User: The target is a ubiquitin-like domain-containing protein from Myrtoideae.

Target sequence: MAAPITSIGTERIDVRVRGQDDRILYFKINRTARLSRLFNIYCERRQLDVQTVQFLYEGNRITGNQTPQALGLEDGAELCAFVHQTGGGRQQHGHPISR

Starting nanobody, numbered sequentially: QVQLVESGGGLVQAGGSLRLSCAASGRTSGINVMGWFRQAQGKEREFVATIDLDDGKPYYTNSVKGRFTISRDDATNTVYLQMNSLKPEDTAIYYCAAGGDYVYEGDRVDIFTDYWGQGTQVTVSS

The predicted pose of the binder on its target:
Amino acid sequence: MAAPITSIGTERIDVRVRGQDDRILYFKINRTARLSRLFNIYCERRQLDVQTVQFLYEGNRITGNQTPQALGLEDGAELCAFVHQTGGGRQQHGHPISR
Amino acid sequence: QVQLVESGGGLVQAGGSLRLSCAASGRTSGINVMGWFRQAQGKEREFVATIDLDDGKPYYTNSVKGRFTISRDDATNTVYLQMNSLKPEDTAIYYCAAGGDYVYEGDRVDIFTDYWGQGTQVTVSS
């Protein structure tokens, strides 16, 4: 069955990822691609360790085994990326450790 | 297996024009974006222009906007780069690239693909 609204690009969607610094990275990816591919690219581009980053969609944690199709993402969907470890870390003195 | 064949490079005077072509052949069913990157001697390869083959949206690096135009021929899996008002700073090897997915931020685009052409030299004399 053809997609009801779109005639082009039904296999691919635009997804944007907003970081804590409000910078946005835009992806054009296949609806069936595993999100781990997007997560790895995002982290490489931002020089982050992918294991330290949570990705959220509408406030809910998403995982790399999921796909845009399985999550029902539509064209233009926005994901948020959060680094678990905050700036100070536990190796510093003089600053509170945050969680 | 995708083969990308570039053509159209050469020597041109500043202010002149060239048109590059890139034809994709082979198993092209997974190719959704094509474009051009360039590498000047002694510099890293940099993004020039891409076009999304599904919706036709082009992207350009800032230094070529208004001078270069990327276009496509849907029937032949060929993309073109019309380069006008060429400057000596445009001198480089121009590589065609193709892939399925891409990422962008501002005027920087990366194609996440394994397919590259052999390159064609563009030399702009002053």
């Amino acid at each position: 069955m053809a997609a009801p609204i779109t005639s082009i690009g039904t296999e691919r969607i635009d997804v944007r990822v907003r970081g804590q610094d409000d910078r946005i990275l835009y992806f054009k990816i296949n609806r069936t691609a595993r999100l781990s591919r997007l997560f790895n690219i995002y982290c490489e581009r931002r020089q982050l360790d992918v294991q330290t980053v949570q990705f959220l969609y509408e406030g809910n944690r998403i995982t790399g085994n999921q796909t845009p199709q399985a999550l029902g993402l539509e064209d233009g969907a926005e994901l948020c990326a959060f680094v678990h470890q905050t700036g100070g870390g536990r190796q510093q003195h003089g600053h509170p450790i945050s969680r | 297996q995708v083969q990308l064949v570039e053509s159209g490079g050469g020597l041109v005077q500043a202010g002149g024009s060239l048109r590059l072509s890139c034809a994709a052949s082979g198993r092209t069913s997974g190719i959704n974006v094509m474009g051009w990157f360039r590498q000047a001697q002694g510099k890293e390869r940099e993004f020039v222009a891409t076009i999304d083959l599904d919706d036709g949206k082009p992207y350009y690096t800032n230094s070529v906007k208004g001078r270069f135009t990327i276009s496509r021929d849907d029937a032949t899996n060929t993309v073109y780069l019309q380069m006008n008002s060429l400057k000596p700073e445009d001198t480089a090897i121009y590589y065609c690239a193709a892939g399925g997915d891409y990422v962008y931020e501002g005027d920087r685009v990366d194609i996440f693909t394994d397919y590259w052409g052999q390159g064609t030299q563009v030399t702009v004399s002053s």

Expert: All structures and binding effects here are computed, and none is measured.

User: What does D101E do in the first trial?

Expert: It ranks better and becomes the baseline. In the binder's CDR3, Asp101 lies against target Ile29, hydrogen-bonds to the Asn30 backbone and forms a salt bridge with Arg37. Glu101 keeps all this and adds packing and further hydrogen bonding with Asn30, probably through its longer reach.

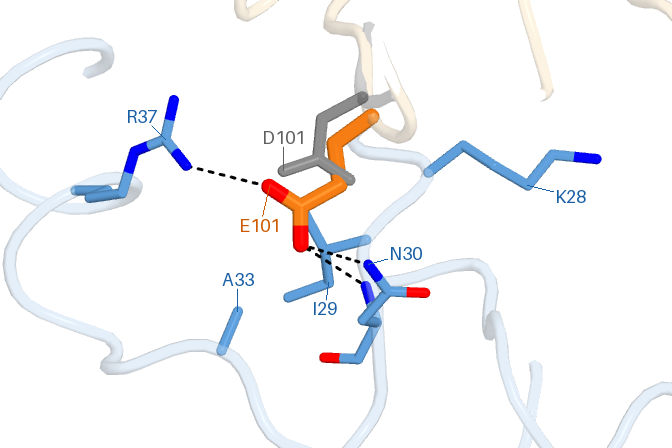
D101E near target Ile29, Asn30 and Arg37, with the old side chain gray, the new one orange and target residues blue. Only one of the repeated predictions is pictured each time, with dashes for its possible hydrogen bonds; the text goes by what most predictions agree on, which may be fewer bonds.

User: What about T28P/G100Y?

Expert: The pair ranks worse and is dropped. Binder position 28 makes no lasting contact either way, and Tyr100, like the glycine, only grazes target Arg12. Binder Glu101 loses its packing against Asn30, so the changes may disturb the loops without adding anything.

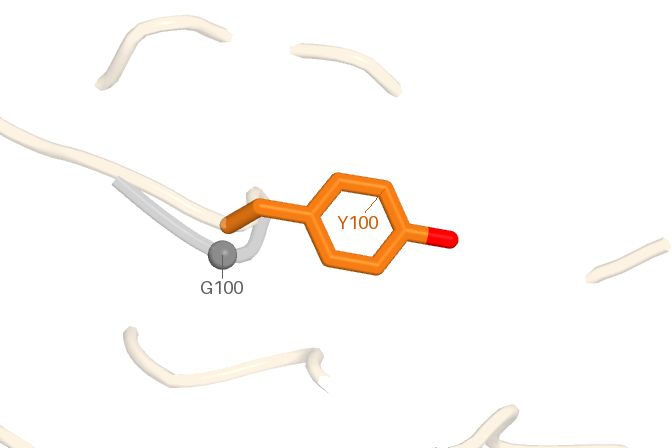
G100Y, with no target residue close enough to be drawn.

User: And L53F/E101R?

Expert: This ranks far lower, with no reliable binding pose. Binder Leu53 has no stable contact to lose, but Glu101 pairs with target Arg37. An arginine there would plausibly be repelled, though its effect cannot be separated from the phenylalanine's.

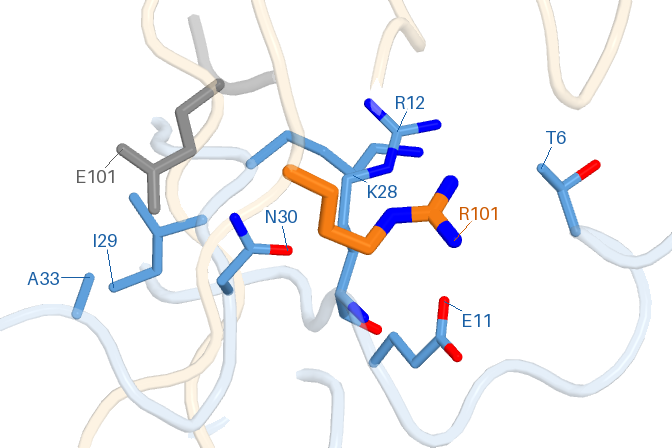
E101R laid onto the earlier pose, near target Arg12, Ile29 and Asn30.

User: How does D54G/Y104R fare?

Expert: It is predicted to be helpful and is carried forward. Binder Arg104, like the tyrosine, rests against target Tyr26 and bonds to it backbone to backbone. Gly54 gives up the aspartate's salt bridge with Arg12. Elsewhere, binder Glu105 gains a salt bridge with Arg45, while Val103 loses touch with Ile41. These trades do not clearly explain the gain.

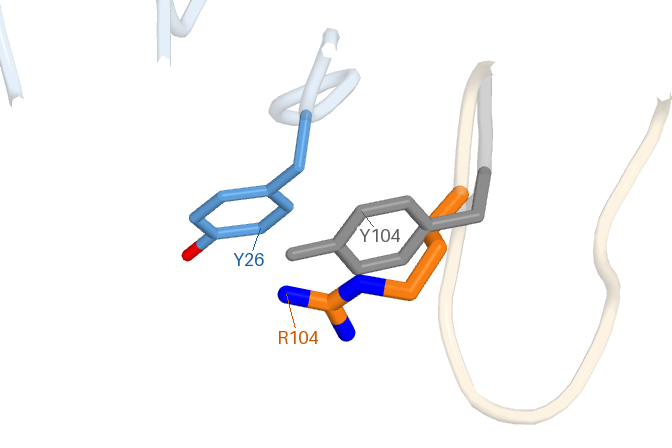
Y104R beside target Tyr26.

User: What happens with N32D/E105Q?

Expert: It ranks far worse, so the baseline stays. Binder residue 32 sits against target Arg12 in both forms. Gln105 still touches Leu25 but loses the glutamate's salt bridges with Arg45 and Arg46. Removing the charge facing this basic helix is the likelier cause.

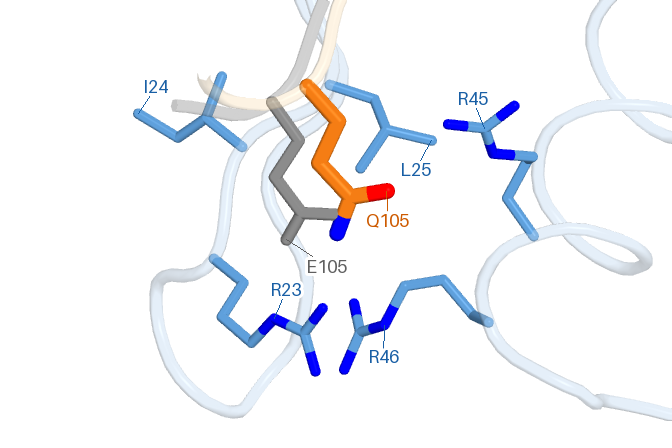
E105Q near target Leu25, Arg45 and Arg46.

User: And Y102R/R108Y/D110E?

Expert: These are predicted to be very damaging, and no trustworthy pose emerges. In the baseline, binder Tyr102 lies along target Lys28, Asp110 pairs with Arg45, and Arg108 sits near that same positive charge. Placing arginine beside Lys28 may outweigh any relief from removing Arg108, but the substitutions are not tested separately.

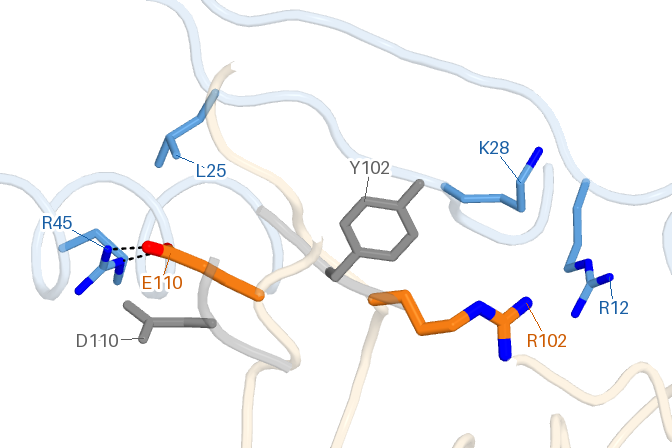
Y102R and D110E with target Arg12, Leu25, Lys28 and Arg45.

User: What comes of G100L/Y102N?

Expert: The variant ranks far lower and is discarded. Binder Asn102 loses the tyrosine's packing and backbone bond with target Lys28, while Leu100 only brushes Arg12 and Arg37. The pose shifts: binder Asn32 gains a hydrogen bond with Arg12, but Asp52 loses Lys28, Glu101 the Asn30 backbone, and Phe112 its contact with Phe27. Tyr102 may help hold the loop against the target's strand.

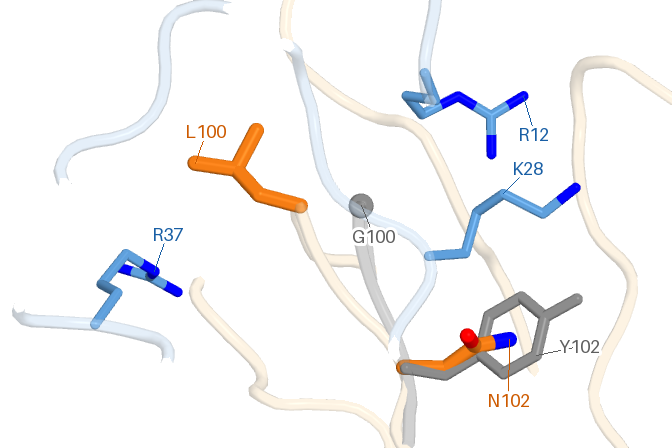
Y102N and G100L near target Arg12, Lys28 and Arg37.

User: What about S29T/R104P/R108S?

Expert: It ranks far worse, without a dependable pose. Binder Ser29 has no regular contact, and Arg108 only approaches target Arg45. Arg104, however, pairs its backbone with Tyr26. Proline lacks a backbone amide hydrogen and restricts the chain, making it the leading suspect.

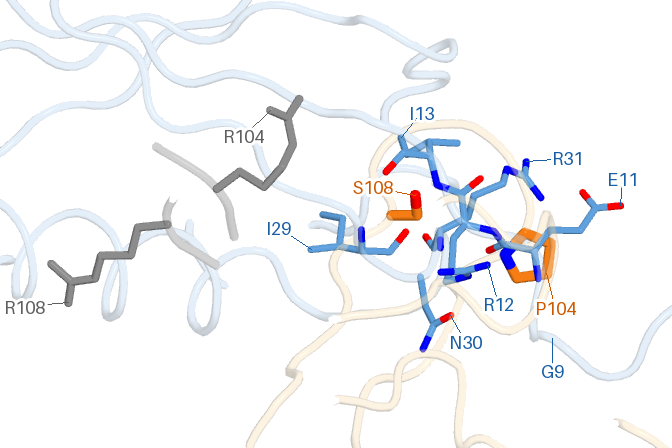
R108S and R104P laid onto the earlier pose, with target residues including Arg12, Ile29 and Asn30.

User: How does G100S/F112I/T113D compare?

Expert: It ranks higher and becomes the baseline. Binder Asp113 forms a salt bridge with target Arg37, where threonine had no lasting contact. Ile112 keeps the phenylalanine's contact with Ile41 but not Phe27, and Ser100 grazes Arg37 instead of Arg12. Binder Glu105 also picks up Arg23. The added charge pairing could explain the gain, though no substitution is isolated.

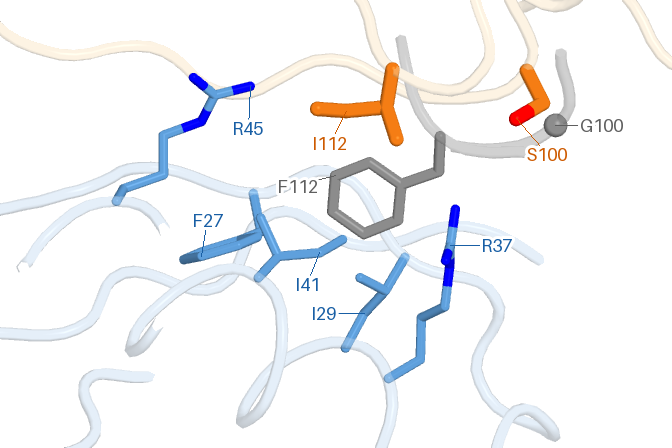
F112I and G100S near target Phe27, Arg37 and Ile41.

User: And Y102W/D110Q?

Expert: This pair is predicted to bind more weakly and is not kept. Binder Trp102 still leans on target Lys28, but Gln110 replaces the salt bridge to Arg45 with a hydrogen bond. Binder Asp52 also loses its salt bridge with Lys28. New links from Ser100 to Arg37 and Glu101 to Arg12 apparently do not compensate.

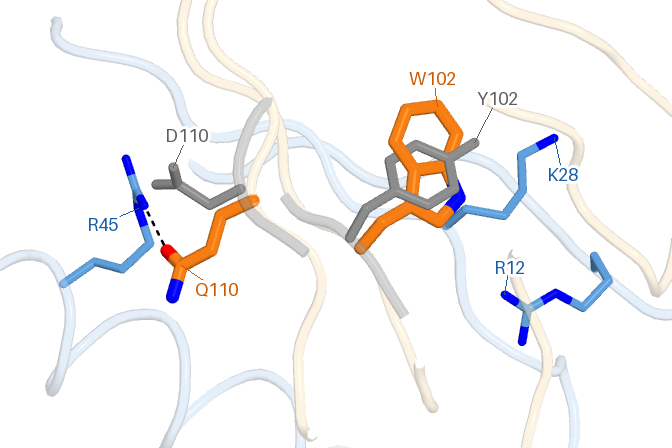
Y102W and D110Q near target Arg12, Lys28 and Arg45.

User: What does E105Y/D110G do?

Expert: It is predicted to be very harmful, leaving no credible pose. Binder Glu105 pairs with target Arg23 and Arg46, and Asp110 with Arg45. Removing both acids probably leaves this positive patch without partners.

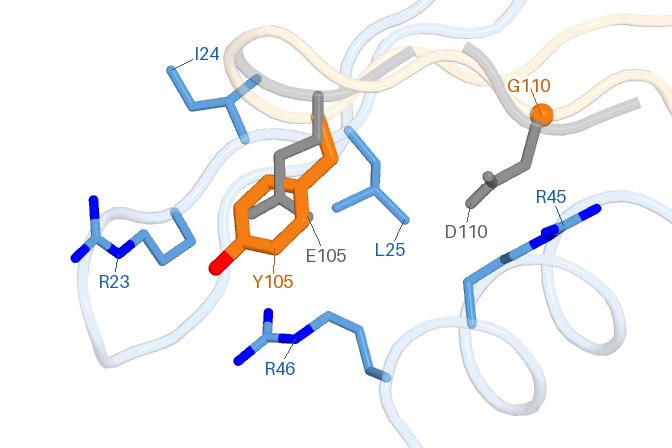
E105Y and D110G with target Arg23, Leu25, Arg45 and Arg46.

User: What about V103W?

Expert: On its own, it ranks far lower. Binder Val103 nestles against target Leu25 and Phe27. Tryptophan keeps those contacts and extends to Ile41 and Arg45, so the wider contact brings no benefit. The space between strand and helix probably suits a smaller side chain.

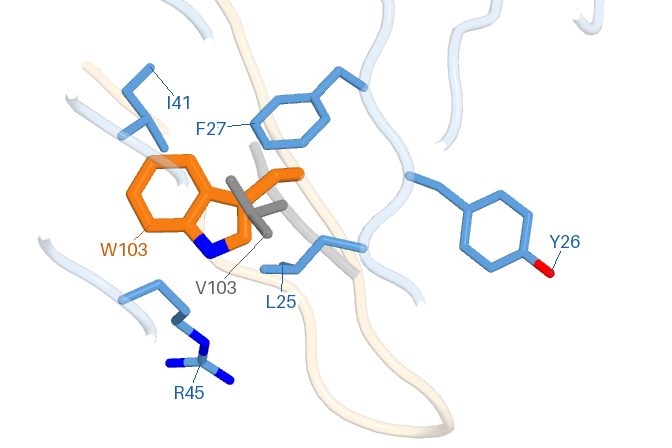
V103W among target Leu25, Phe27, Ile41 and Arg45.

User: And D52W/D55Q/E105S?

Expert: The set ranks far worse and yields no reliable pose. It removes the binder's CDR2 acids, Asp52 facing target Arg12 and Lys28 and Asp55 facing Lys28, along with Glu105. Lost charge pairing is a likely cause, and tryptophan's bulk may contribute.

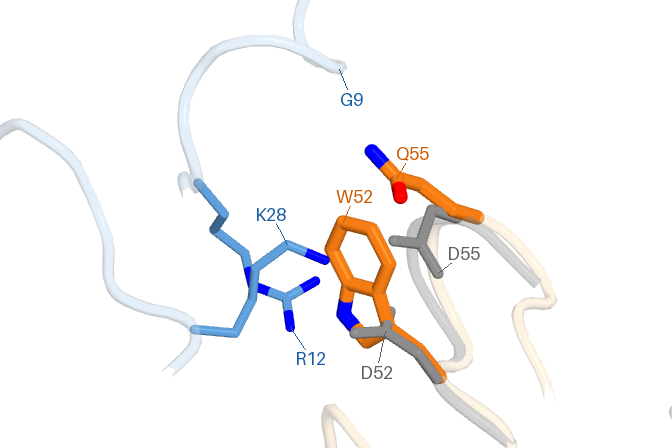
D52W and D55Q laid onto the earlier pose, near target Gly9, Arg12 and Lys28.

User: How does D55S/R104Y fare?

Expert: It is predicted to bind far more weakly, so the baseline holds. Binder Ser55 loses the salt bridge with target Lys28 and merely skims Gly9. Tyr104 keeps the arginine's contacts with Tyr26, and binder Arg108 now presses against Arg45. The lost bridge is the clearest explanation, but this also reverses part of an earlier gain, so either substitution could matter.

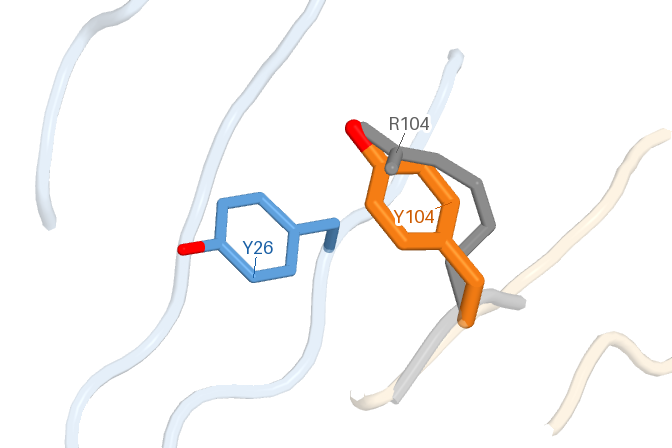
R104Y beside target Tyr26.

User: What happens with N32D/G56D/P58R?

Expert: It ranks better and is adopted. Binder Asp32 settles against target Arg12, which the asparagine by now only grazes, and Ser100 gains a backbone hydrogen bond with Arg12. Positions 56 and 58 make no stable contact before or after, and Glu105 loses Arg23. An acid near Arg12 may help, without being proven responsible. Its presence here also points to E105Q as the problem in the earlier N32D/E105Q trial.

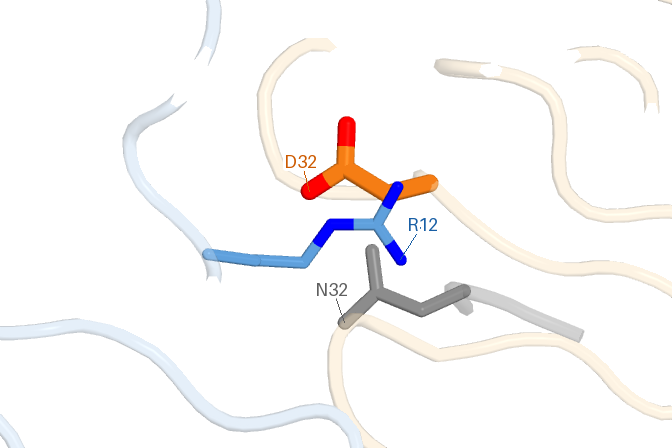
N32D beside target Arg12.

User: And Y102F/D110F?

Expert: That ranks far lower and is set aside. Binder Phe102 loses the tyrosine's backbone bond and close packing with target Lys28, and Phe110 touches Arg45 without the salt bridge. Binder Glu101 loses Ile29 and the Asn30 backbone, and Asp32 leaves Arg12. New links to target Asp14, Arg23 and Arg37 seem insufficient to offset this.

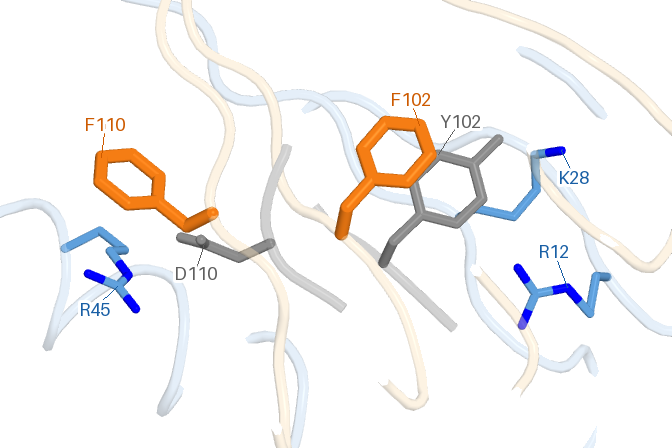
Y102F and D110F near target Arg12, Lys28 and Arg45.

User: Which design is best overall, and what does this target want?

Expert: The best carries N32D/D54G/G56D/P58R/G100S/D101E/Y104R/F112I/T113D. It ranks far better than the start, with a confidently predicted interface.

Final sequence: QVQLVESGGGLVQAGGSLRLSCAASGRTSGIDVMGWFRQAQGKEREFVATIDLGDDKRYYTNSVKGRFTISRDDATNTVYLQMNSLKPEDTAIYYCAAGSEYVREGDRVDIIDDYWGQGTQVTVSS

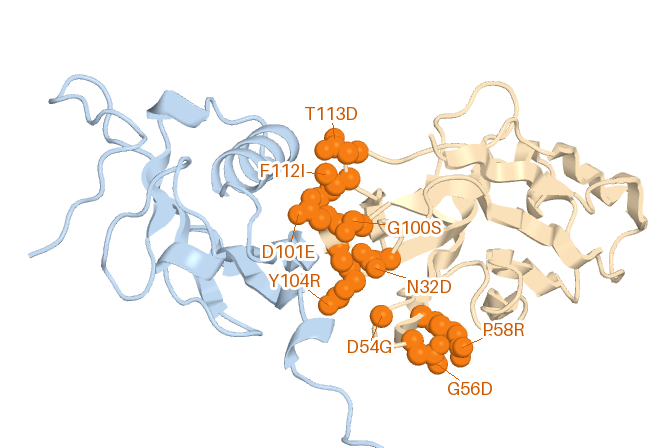
The final complex, with the target pale blue, the binder pale orange and side chains that differ from the start as orange spheres.

The predictions favor a CDR3 that pairs its backbone with the target's strand, through binder Tyr102 at Lys28 and Arg104 at Tyr26. Between them, compact Val103 covers target Leu25 and Phe27, while hydrophobic Ile112 meets Ile41 on the helix.

Around this core, they favor acids facing the target's positive charges: binder Asp32 and Asp52 at Arg12, Asp52 and Asp55 at Lys28, Glu101 and Asp113 at Arg37, Asp110 at Arg45, and Glu105 at Arg46. Not every acid is needed, since Asp54 is lost in an improved design.

They disfavor tryptophan at binder position 103. With less certainty, because the substitutions come in groups, they also argue against bulk at 100, replacing Tyr102, proline at 104, and removing the negative charge at 52, 55, 101, 105 or 110.